A nanobody against a cyanobacterial anti-sigma factor antagonist

The surface this nanobody covers is the exposed edge of a beta strand near the target's N terminus, together with the neighbouring helix and the loops leading into each. The target is an anti-sigma factor antagonist from Cyanobacteriota. All structures and changes in binding described here are computed, not measured.

Target sequence: MNLTMNFQVTVNIDNEIAAIYLSGELTSNTFSEFQEVIEQVSDVNIQKLYLHMEKLTYMSSAGLRVIIFAKQKMGSQVDIYIIGASEMITDTLKKTGFHHSVILQDSI

Starting nanobody, numbered sequentially along the chain: QVQLVESGGGLAKPGGSLRLSCVATGTIDDIYRMGWYRQAPGKDRELVAEINSGGSTNYADSVKGRFTISRDDAKNAVYLQMSDLKSEDTAVYYCNIRTVDRSPNELTYTLYWGQGTRVTVSS

The binder's CDR3 lies alongside the target strand, with L107, Y109 and L111 making backbone hydrogen bonds to target V11, V9 and F7. On the helix, binder Y32, R33 and R98 meet the acidic pair E33 and E36. Mutations always refer to the binder, and each candidate is compared with the parent sequence, meaning the best design up to that point.

With R98F/Y109F/L111S in place, the target is predicted to be engaged far worse than by the parent sequence. No reliable pose emerges. In the parent, R98 forms salt bridges with target E33 and E36, Y109 hydrogen bonds to target Q40, and L111 rests against target T30. Removing a charge, a hydroxyl and a hydrophobic side chain together leaves the blame unassigned.

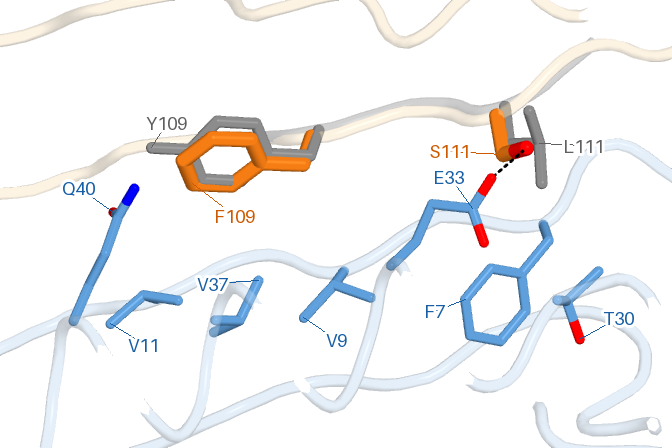
Y109F/L111S near target F7, T30, E33 and Q40, with old side chains gray, new ones orange and target residues blue. These views use one predicted model apiece and draw its polar contacts as dashes; the text follows the consensus of the predictions, so the two can differ.

If R33Q/Y109F/L111G is introduced, binding is expected to weaken sharply. The backbone pairing survives and F109 still lies against the helix, but Q33 loses the salt bridge to target E36. Binder R98 also lets go of E36, and Y32 loses its hydrogen bond to target E33. Glycine at 111 gains a backbone bond to E33, yet its flexibility and missing side chain may loosen this region, though its effect is not isolated.

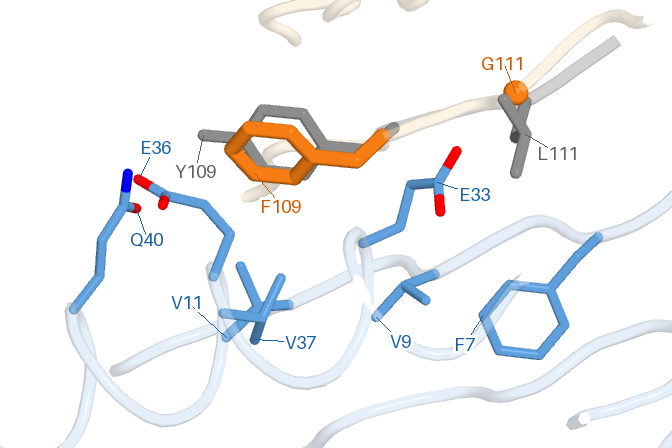
Y109F/L111G with target F7, V9, E33, E36 and V37.

Introducing D29A increases the predicted affinity. Neither aspartate nor alanine at this CDR1 position keeps a stable contact with the target, so the contacts don't explain the gain. Less negative charge on a binder approaching an acidic helix is one possibility. D29A joins the parent sequence.

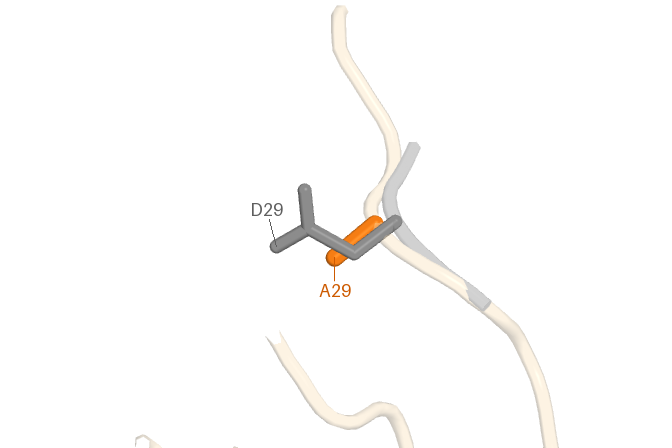
D29A, with no target residue near enough to draw.

The T108Q variant binds worse in the prediction. This CDR3 threonine touches and hydrogen bonds to target T10, and the longer glutamine reaches target Q8 as well. Elsewhere, binder R33 loses its salt bridge to target E36, and contacts around target N29 and S32 rearrange. Threonine's preference for beta strands may be worth more than the added hydrogen bond.

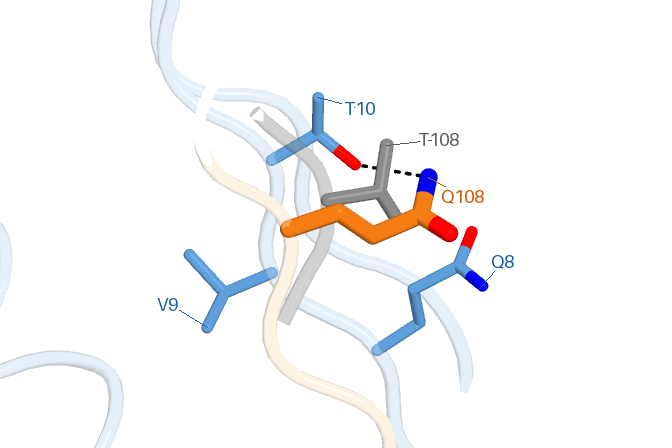
T108Q beside target Q8, V9 and T10.

The thing to know about N105Y/Y109M/T110H is that it greatly weakens the modelled interaction. The parent residues contact target N12, the helix face and Q8 respectively, whereas the candidate has no dependable placement. Losing the ring at 109 while enlarging two small polar residues plausibly disturbs the CDR3 strand, but the effects can't be separated.

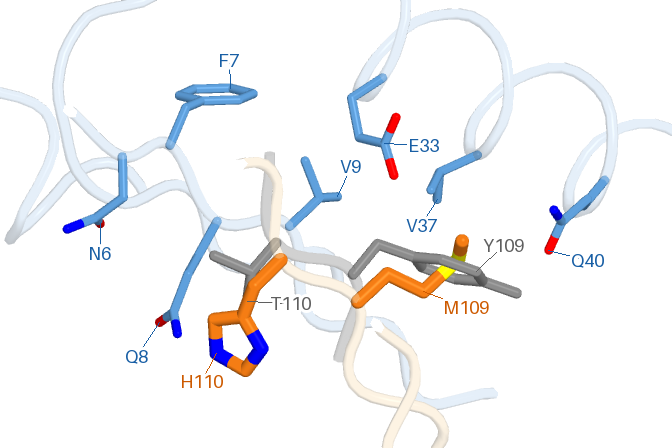
Y109M/T110H laid onto the parent's pose, near target Q8, V9, E33 and V37.

With T110D in place, predicted binding is far poorer than the parent's. Aspartate keeps both the hydrogen bond and the packing with target Q8, but binder R98 loses its salt bridge to target E36 and W113 its bond to the backbone of target N29. Aspartate is a poor strand former and brings negative charge to an acidic target, either of which could account for this.

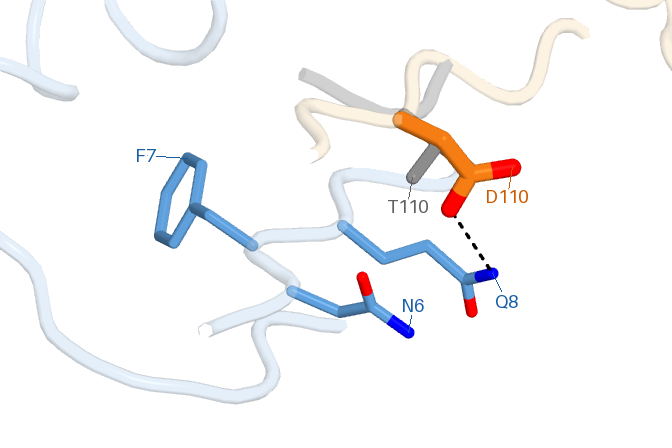
T110D beside target N6, F7 and Q8.

If Y32I/Y109P/T110R goes into the binder, binding is expected to fall steeply, and the complex can no longer be modelled with confidence. Isoleucine cannot make Y32's hydrogen bond to target E33, proline alters the backbone facing target V9, and arginine puts a long charged chain beside target Q8. Any of these might contribute.

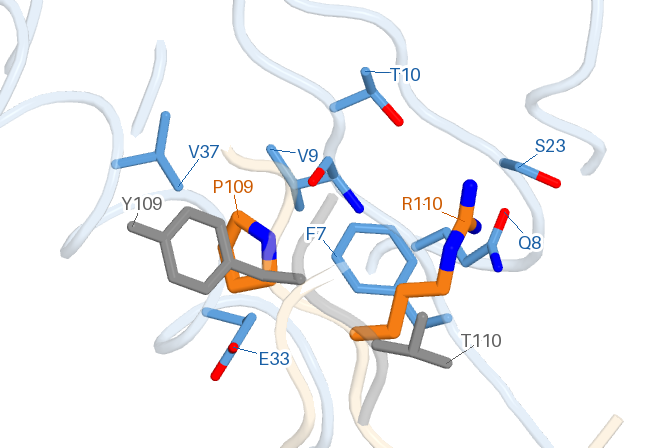
Y109P/T110R laid onto the parent's pose, near target Q8, V9, E33 and V37.

Introducing Y109P alone drastically lowers the predicted affinity, again without a trustworthy pose. Tyrosine here pairs its backbone with target V9 and lays its ring on target E33 and V37. Proline has neither an amide hydrogen to donate nor an aromatic ring, so it presumably fails at both jobs.

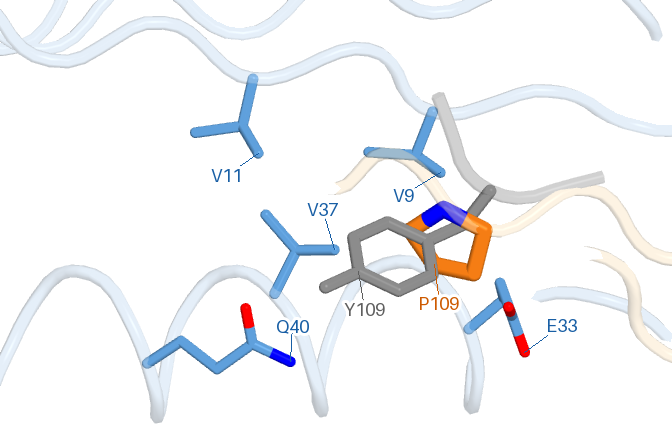
Y109P laid onto the parent's pose, with target V9, E33, V37 and Q40.

The N105L variant is computed to bind far worse. This CDR3 position hydrogen bonds to target N12 through its backbone, and leucine keeps that bond, so the contacts offer no explanation. Asparagine may support a turn in the loop that leucine suits less well.

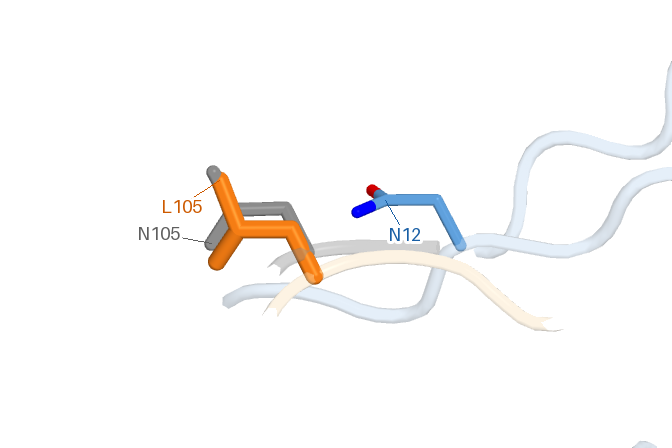
N105L next to target N12.

The thing to know about T108S/Y109G/T110D is that it severely weakens the predicted interaction, leaving no convincing bound arrangement. The residues facing target Q8, V9 and T10 all become poorer strand formers, and the ring against the helix disappears. T110D is damaging by itself, so the share of the other mutations is unknown.

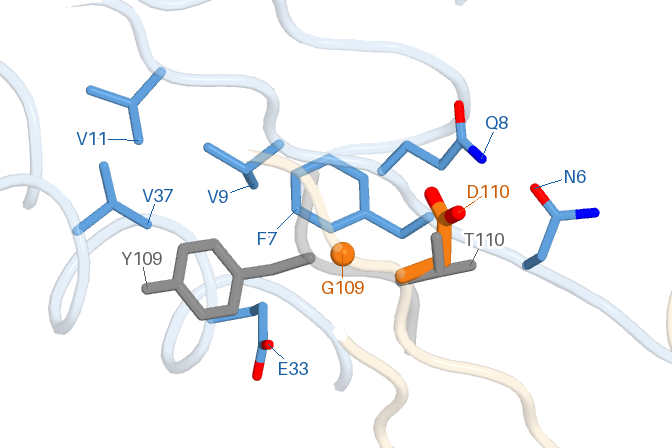
Y109G/T110D laid onto the parent's pose, near target Q8, V9, E33 and V37.

With R33L in place, the target is predicted to be engaged better than by the parent sequence. This CDR1 arginine gives up its salt bridge to target E36, and leucine makes no lasting contact in return. Binder R98 also loses its links to target S32 and E36. Meanwhile, Y32 settles against target E33, framework Y37 packs against target N29, and R45 trades packing on N29 for a backbone hydrogen bond. The gain may come from this reseating, and the E36 salt bridges appear dispensable. R33L is carried forward with D29A.

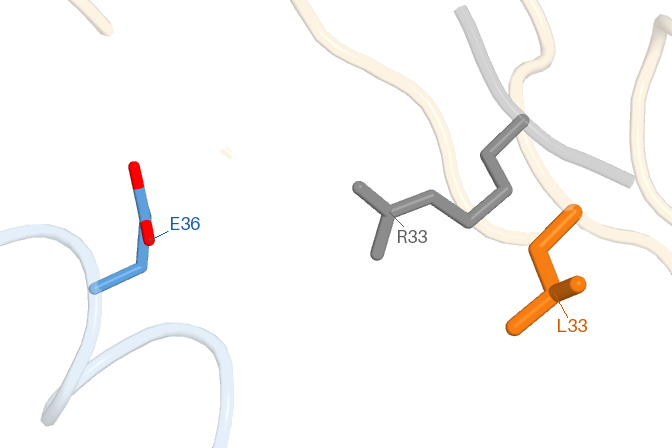
R33L and target E36.

If E106T is introduced, binding is expected to weaken. The CDR3 glutamate lies against target T10, whereas threonine hydrogen bonds to target N12. Other contacts appear, including one from binder N105 to N12, but framework W113 loses its hold on target T4 and N6. The exchange seems unfavorable overall, although no single contact clearly explains it.

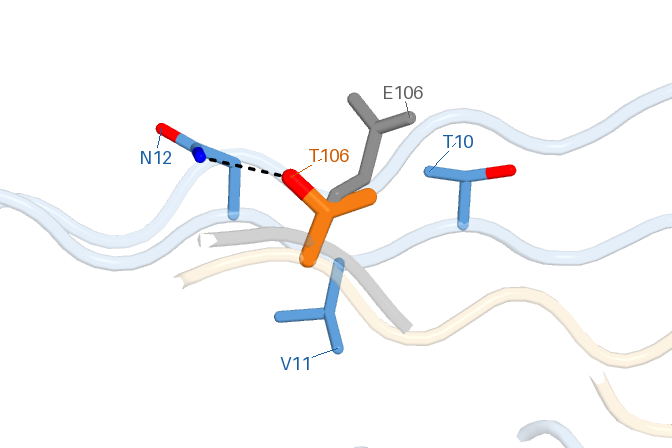
E106T with target T10, V11 and N12.

Introducing R98N cuts the predicted affinity heavily, and no reliable pose remains. In the parent, this CDR3 arginine lies along target E33, forms a salt bridge with it and hydrogen bonds to the backbone of target N29. Asparagine is neutral and much shorter, so it likely lacks both the charge and the reach for this site.

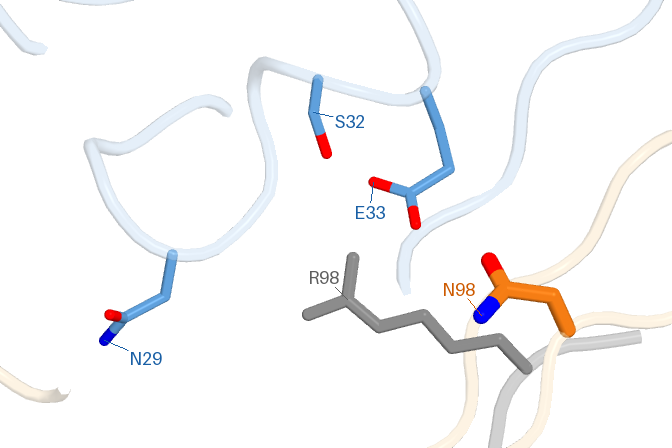
R98N near target N29, S32 and E33.

The Y112L variant binds far worse, by prediction. Leucine at this end of CDR3 still touches target N6, while binder R45 loses its backbone hydrogen bond with target N29. That is a small visible change for so large a drop. A broad aromatic ring may cover the target's N-terminal loop, or support the binder's own structure, better than leucine does.

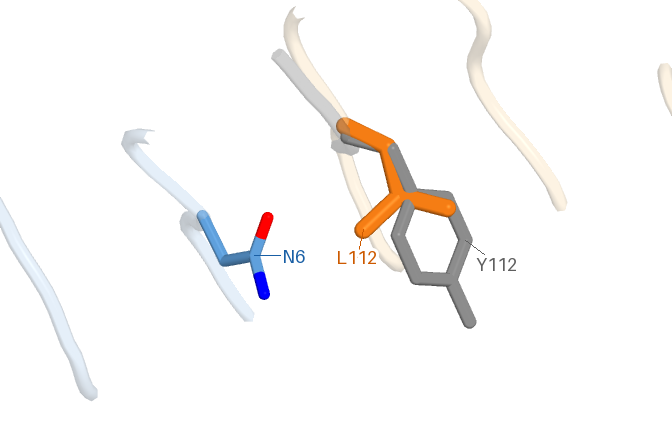
Y112L against target N6.

The thing to know about E106T/Y109F/L111V is that it strengthens the modelled interaction. T106 only grazes target V11 and N12, and binder N105 regains its backbone bond to N12. F109 keeps tyrosine's contacts with target V9, E33, E36 and V37, and V111 keeps leucine's with target F7, T30 and E33. Beta-branched valine may steady the strand while filling the same site, but the mutations arrive together and none can claim the gain. All three enter the parent sequence, including E106T, which is unfavorable alone.

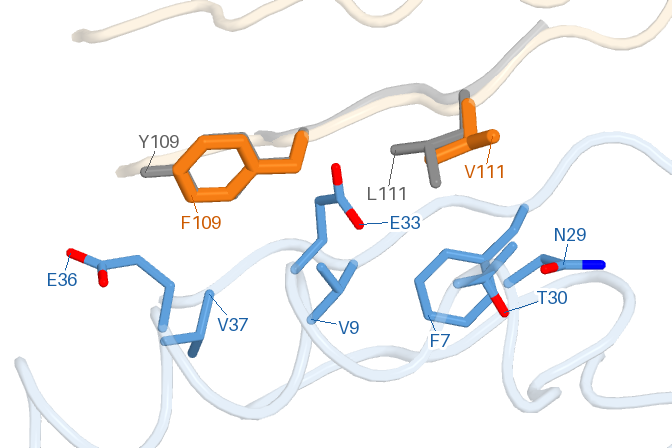
Y109F/L111V among target F7, V9, T30, E33, E36 and V37.

With F109Y in place, the target is predicted to be engaged about as well as by the parent. Both rings touch the same residues and preserve the backbone pairing with target V9, so the hydroxyl seems to matter little. This suggests that the preceding gain involves L111V, alone or together with E106T. The parent keeps F109.

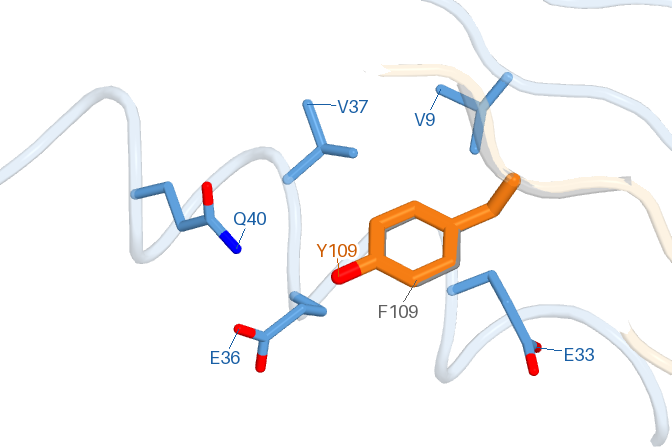
F109Y with target V9, E33, E36, V37 and Q40.

If T106S is introduced, binding is expected to stay about the same. Serine hydrogen bonds to target N12, which threonine only brushes, but binder N105 loses its own bond to that residue. The two changes may cancel, and T106 stays.

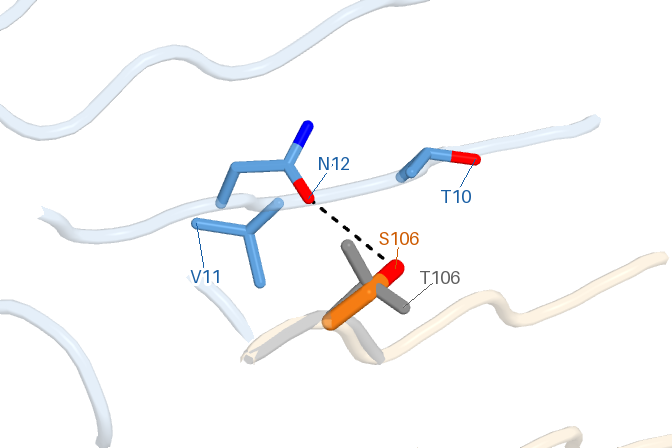
T106S beside target T10, V11 and N12.

The best design overall is D29A/R33L/E106T/Y109F/L111V. It is predicted to bind far better than the starting nanobody, and its interface is modelled with confidence.

Final sequence: QVQLVESGGGLAKPGGSLRLSCVATGTIADIYLMGWYRQAPGKDRELVAEINSGGSTNYADSVKGRFTISRDDAKNAVYLQMSDLKSEDTAVYYCNIRTVDRSPNTLTFTVYWGQGTRVTVSS

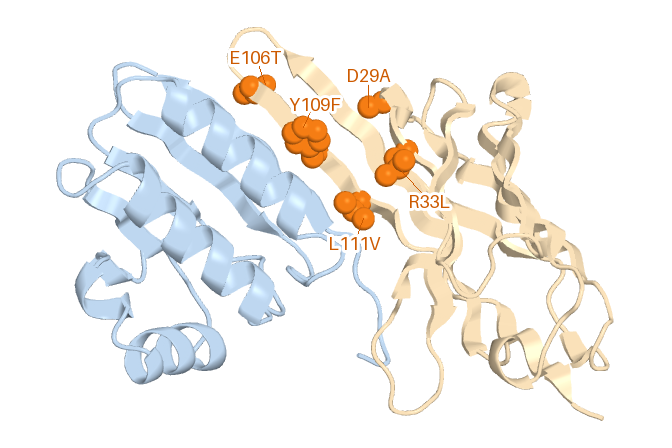
The whole final complex, with the target pale blue, the binder pale orange and side chains that differ from the start as orange spheres.

What the predictions favor against this target is a CDR3 that extends its beta sheet, with binder positions 107, 109 and 111 pairing to target V11, V9 and F7. Position 109 wants an aromatic ring against the helix, either phenylalanine or tyrosine. Position 111 suits a hydrophobic side chain among target F7, T30 and E33, valine in the best design. Threonine is preferred over the alternatives tried at 108 and 110, as are asparagine at 105 and tyrosine at 112. In the final background, 106 accepts threonine or serine.

At the helix, the predictions favor binder R98 and Y32 meeting target E33, with framework Y37, R45 and W113 gathered around target N29. Alanine at binder position 29 and leucine at 33 do better than the original charged residues despite making no stable contact, and a salt bridge to target E36 is unnecessary. The changes they disfavor are proline at 109, aspartate at 110, glutamine at 108, leucine at 105 or 112, and a short neutral residue in place of R98. Combinations that shrink 109 to glycine, or 111 to glycine or serine, are also predicted to bind poorly.